A binder for this site on a DNA-binding transcriptional regulator from Gammaproteobacteria faced a problem of mixed chemistry. Nonpolar side chains, spread across helices and loops, lay among charged residues and exposed backbone groups. Covering such a surface meant fitting the oily parts closely without leaving the polar ones deprived of both water and a partner.

The target had this sequence: MDIFISKKMRNFILLAQTNNIARAAEKIHMTASPFGKSIAALEEQIGYTLFTRKDNNISLNKAGQELYQKLFPVYQRLSAIDNEIHNSGRRSREIG

The starting design, a 64-residue minibinder with two helices, read: PLTYEQLKRMRGGIVRNMADRLREAERNGRLRPELMAEAREIFDEIAAYFLRLVDEQAAAERRQ

All structures and outcomes here were computed, so each change in binding is a prediction and none is a measurement. Each candidate was made from the best design so far, the incumbent, and compared with it.

The first candidate, L35->A in the binder's second helix, scored below the starting design and was dropped. The leucine had rested against target E84. With alanine the binder could not be placed reliably, so there were no new contacts to interpret. A plausible inference was that a methyl group was too small to support this end of the interface.

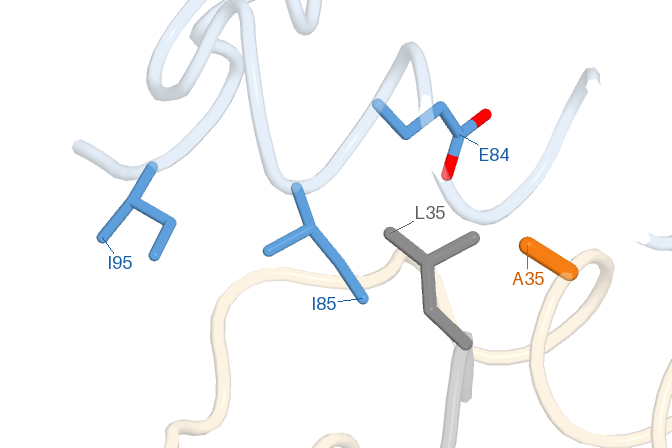
Binder L35->A is shown near target E84, I85 and I95, with the old side chain gray, the new one orange and target residues blue. Throughout, dashed lines are the polar contacts of just the one model drawn; the text follows the consensus of the predictions, so the two can differ.

Predicted binding was stronger when M10->V, M18->I and R21->A were made together in the first helix, and this candidate became the incumbent. Valine kept methionine's contacts with target I46 and L67, while position 18 exchanged target M9 for L78. The arginine had lain along target residues I3 to S6 and hydrogen-bonded to the backbone of D2 and I3; alanine simply nestled against I3 and F4. The binder also shifted, moving its L2 from target Y48 to E66 and L67, with a backbone hydrogen bond to E66. Shorter side chains may have allowed better seating, but this comparison could not apportion the credit.

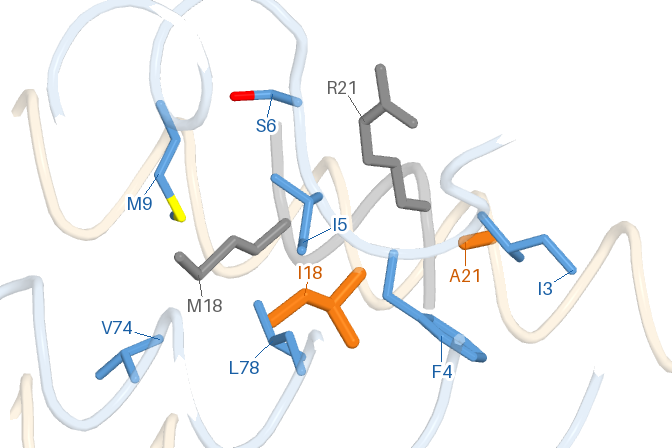
Binder R21->A and M18->I are shown with target I3 to S6, M9, V74 and L78.

N17->H, also in the first helix, was predicted to be beneficial and was kept. Asparagine had touched target S6 and hydrogen-bonded to the backbone of F4, whereas histidine lay against both residues. Its flat ring probably offered this loop more packing surface while remaining polar enough to sit beside exposed backbone.

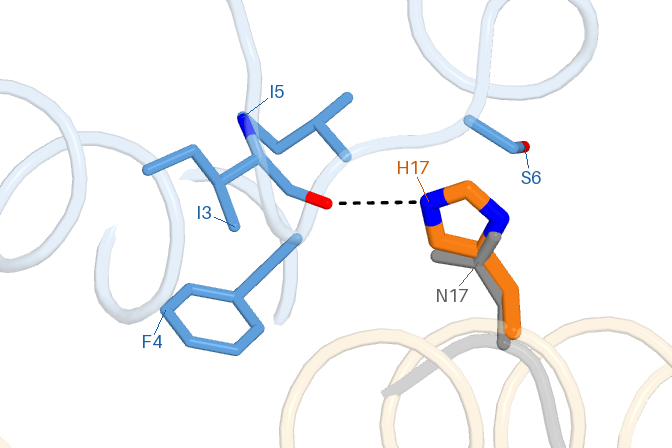
Binder N17->H is shown beside target I3, F4, I5 and S6.

A candidate combining P1->S at the amino terminus with E38->R in the second helix scored above the incumbent and replaced it. Proline had only grazed target K62 and E66, but serine formed a hydrogen bond to E66. At position 38, glutamate had placed a negative charge near target E84; arginine lay against E84 and formed a salt bridge with it, while preserving contact with target I81. Both changes were chemically reasonable, and their contributions were not separated here.

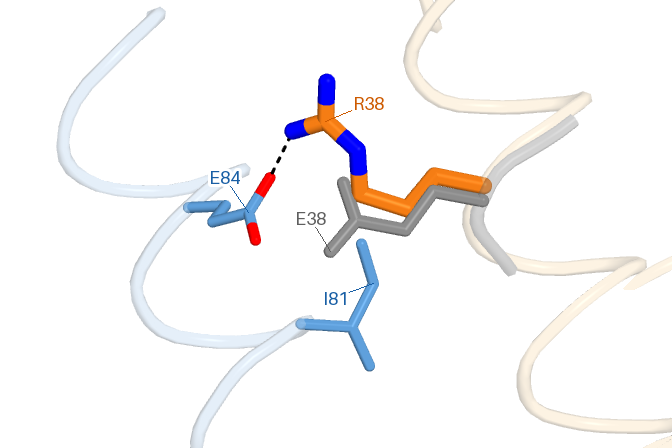
Binder E38->R is shown with target I81 and E84.

With L35->R in the second helix, predicted binding was far weaker, and the leucine stayed. In the incumbent it leaned on target I85, whereas arginine merely brushed S88. Binder I14 also lost target L71, and binder R38 lost target I81. Since both a small residue and a long, charged one had fared poorly, position 35 appeared to need nonpolar bulk.

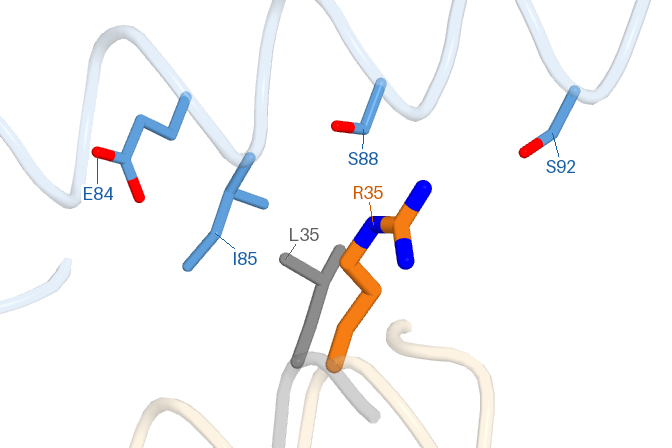
Binder L35->R is shown among target E84, I85, S88 and S92.

V54->L, farther along the second helix, scored above the incumbent and was carried forward. Neither side chain made lasting contact with the target, so there was no direct explanation. Elsewhere, binder V10 reached target L71, binder H17 reached target I5, and binder R32 hydrogen-bonded to target S88. Leucine favors helices more than valine does, and may have acted through the binder's own structure.

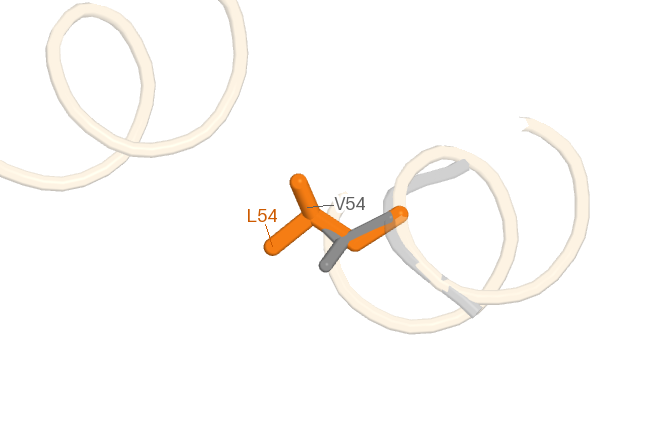
Binder V54->L is shown with no target residue near enough to draw.

The reversion R38->E was predicted to be neutral, and the incumbent kept its arginine. Glutamate still touched target I81, but gave up the salt bridge and packing with target E84 and again set like charges close together. The ion pair evidently contributed little in this setting, perhaps because water screened the charges. That cast doubt on arginine as the source of the earlier joint gain.

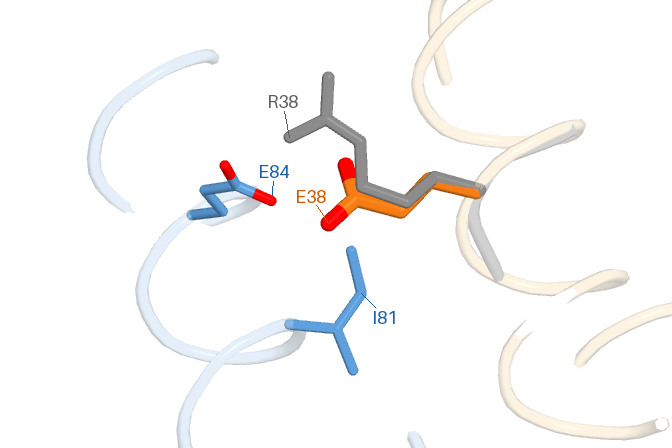
Binder R38->E is shown next to target I81 and E84.

S1->P and L2->M in the terminal loop, together with H17->N in the first helix, were predicted to be deleterious and were discarded. Proline lost the hydrogen bond to target E66. Methionine retained the backbone hydrogen bond to E66 and the contact with L67, but not leucine's packing against target A63, E66 and K70. Asparagine bonded to the backbone of target F4 instead of I3, and gave up the ring's packing against F4 and I5. A new hydrogen bond from binder R9 to the backbone of target Q45 apparently did not offset these losses, none of which could be blamed alone.

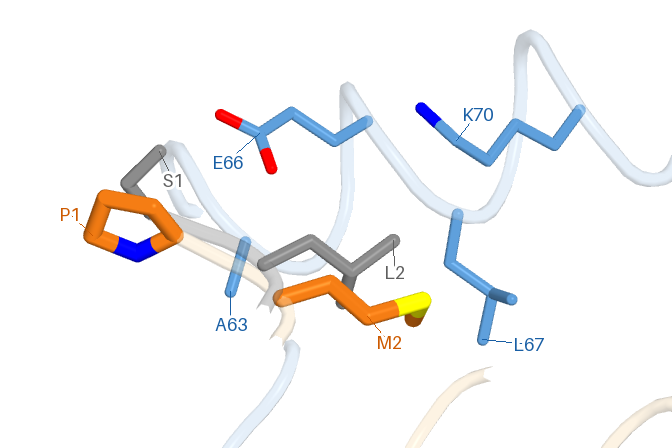
Binder L2->M and S1->P are shown with target A63, E66, L67 and K70.

Restoring methionine to the first helix, V10->M, weakened predicted binding, so valine remained. Methionine kept valine's contacts with target L67 and L71 and added target I46, so lost contacts could not account for the result. Its longer, more flexible chain may have been crowded or costly to immobilize. This single substitution suggested that valine had contributed to the earlier gain in this helix.

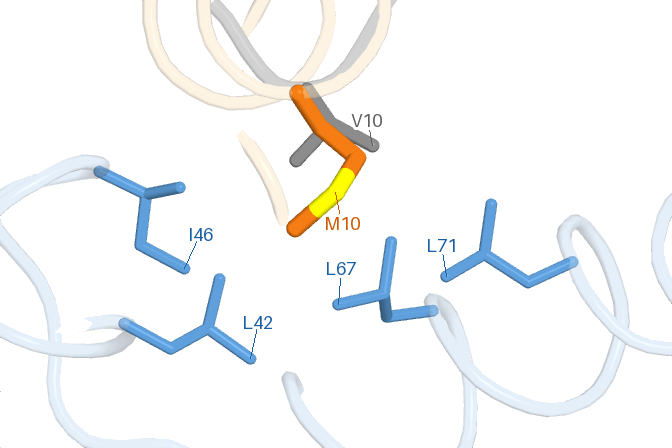
Binder V10->M is shown amid target L42, I46, L67 and L71.

The candidate bearing Q6->L and R11->A, both in the first helix, scored above the incumbent and took its place. Glutamine had touched only target Y48, while leucine spread across target I46, Y48 and L50, a largely nonpolar patch. Position 11 had no persistent target contact before or after. Nearby, binder T3 gained a hydrogen bond to target Y48, and binder S1 traded its bond to target E66 for contact with K62. Binder L7 and H17 lost target K70 and I5, respectively. Better coverage of the patch was a likely explanation, although neither substitution was tested alone.

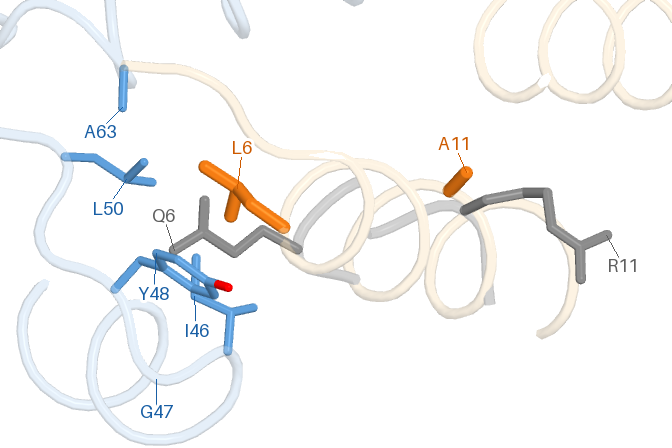
Binder Q6->L and R11->A are shown with target I46, G47, Y48, L50 and A63.

Y49->F in the second helix left predicted binding essentially unchanged and was not adopted. Tyrosine had lain against target K70 and V74 and hydrogen-bonded to the backbone of K70. Phenylalanine retained only V74, while binder L35 gained contact with target E84. The hydroxyl seemed dispensable, possibly because its bond to the target was worth little more than a bond to water.

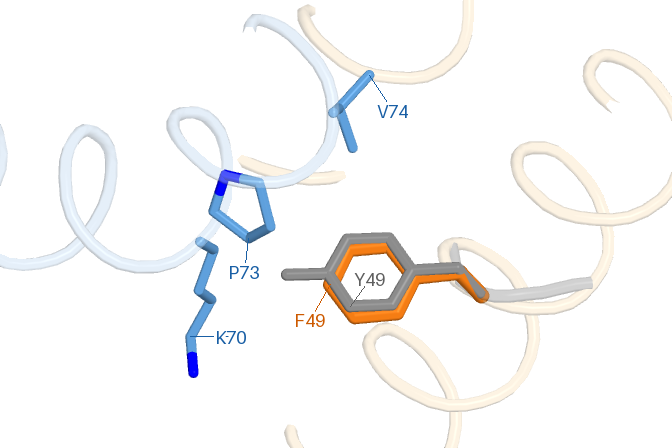
Binder Y49->F is shown beside target K70, P73 and V74.

S1->W at the terminus, H17->D in the first helix and F50->I in the second together scored below the incumbent, which stood. Despite its size, tryptophan only skimmed target K62, A63 and E66. Aspartate kept target S6 but lost histidine's contact with F4 and its bond to the backbone of I3. Isoleucine made no steady contact where phenylalanine had covered target L71 and V74. Binder L2 also lost its backbone bond to target E66, and binder V10 and A21 lost target L71 and I3, respectively. Removing either ring could have mattered, but the effects were confounded.

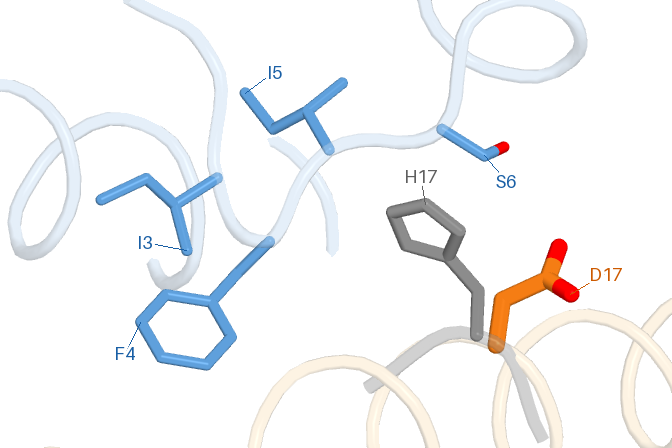
Binder H17->D is shown against target I3, F4, I5 and S6.

Shortening an acidic side chain in the second helix, E45->D, was predicted to be neutral, and glutamate was retained. Aspartate preserved the salt bridge with target R77 and also rested against it, while binder L35 picked up target E84. The flexible arginine could presumably meet a carboxylate at either distance.

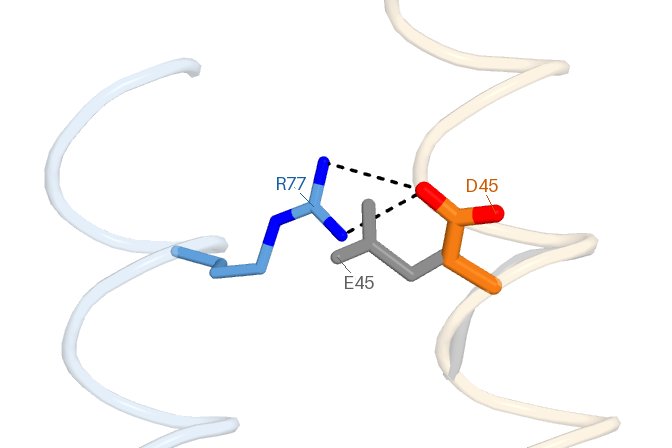
Binder E45->D is shown with target R77.

The loop substitutions S1->P and R32->S scored about level with the incumbent, which was left unchanged. Proline made only glancing contact around target K62, where serine had rested, and position 32 lost its hydrogen bond to target S88. Neither interaction appeared important. Binder S1 had already lost its bond to target E66 in this incumbent, which may explain why proline was tolerated here.

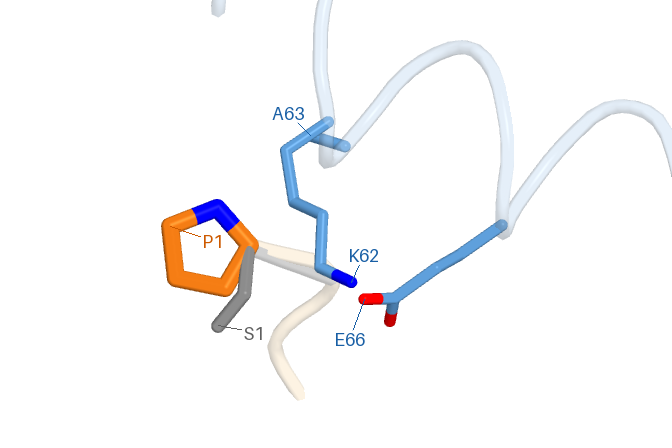
Binder S1->P is shown near target K62, A63 and E66.

Predicted binding was far weaker with L6->E, H17->G and A19->L, all in the first helix, and none was kept. Glutamate held on to target Y48 but lost target I46 and L50. Glycine surrendered histidine's contacts with target I3, F4 and S6, and position 19 had no steady partner in either form. Binder T3 lost its bond to target Y48, and binder R9 its packing against target I46. A charge at a nonpolar patch, the missing ring and glycine's tendency to loosen helices could all have contributed.

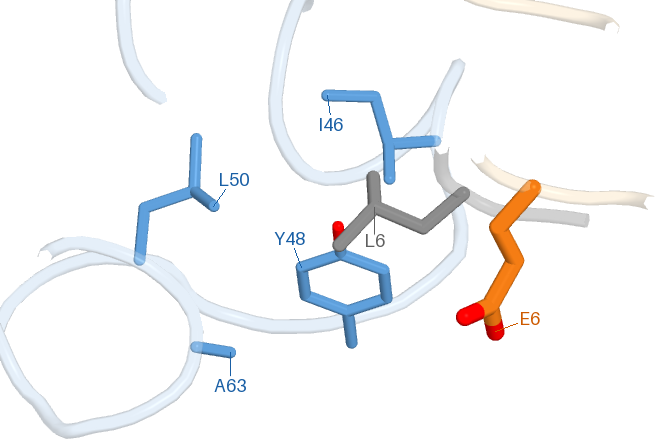
Binder L6->E is shown with target I46, Y48, L50 and A63.

Combining L6->E with L31->P in the connecting loop and I46->A in the binder's second helix was predicted to be deleterious, and the incumbent stayed. Glutamate this time touched target I46 and Y48 but still missed L50, and binder T3 again lost its hydrogen bond. Proline preserved leucine's contact with target I85, while alanine kept target V74 but no longer reached L78. Both candidates with glutamate at position 6 had fallen short, consistent with a nonpolar preference there, though each carried other substitutions.

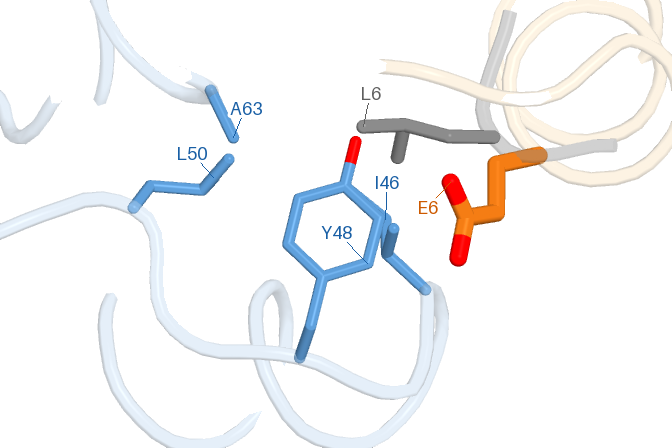
Binder L6->E is shown in this candidate beside target I46, Y48, L50 and A63.

The best design overall was therefore the incumbent established by Q6->L and R11->A, which also carried P1->S, M10->V, N17->H, M18->I, R21->A, E38->R and V54->L. It scored far above the starting design, and its interface was predicted with confidence.

Its sequence was: SLTYELLKRVAGGIVRHIADALREAERNGRLRPELMARAREIFDEIAAYFLRLLDEQAAAERRQ

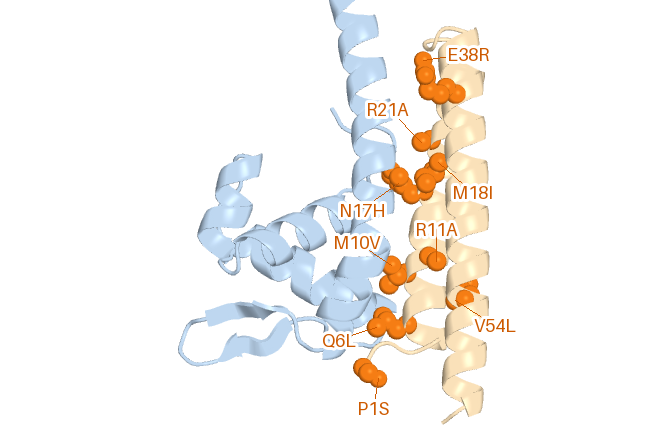
The whole final complex is shown with the target pale blue, the binder pale orange and the side chains that differ from the start as orange spheres.

The predictions favored a well-fitted nonpolar face extending over both binder helices. On the first, they favored leucine at position 6 against target I46, Y48 and L50, compact valine at 10 against target L67 and L71, and histidine at 17 beside target F4 and the neighboring backbone. On the second, they favored leucine at 35 against target I85 and, away from the interface, leucine at 54. Single substitutions supported all of these except position 6. With less direct evidence, the face was completed by binder L2 on target L67, binder I18 and A21 around target F4, and binder I46 and F50 along target L71, V74 and L78.

Several polar contacts were more forgiving: either acid at binder position 45 suited target R77, and the side-chain hydrogen bonds or salt bridge at binder positions 32, 38 and 49 could be given up at little predicted cost. The predictions argued against alanine or arginine at 35 and methionine at 10, and, less certainly, against a negative charge at 6, losing the rings at 17 and 50, or trimming the binder's side chain at 46.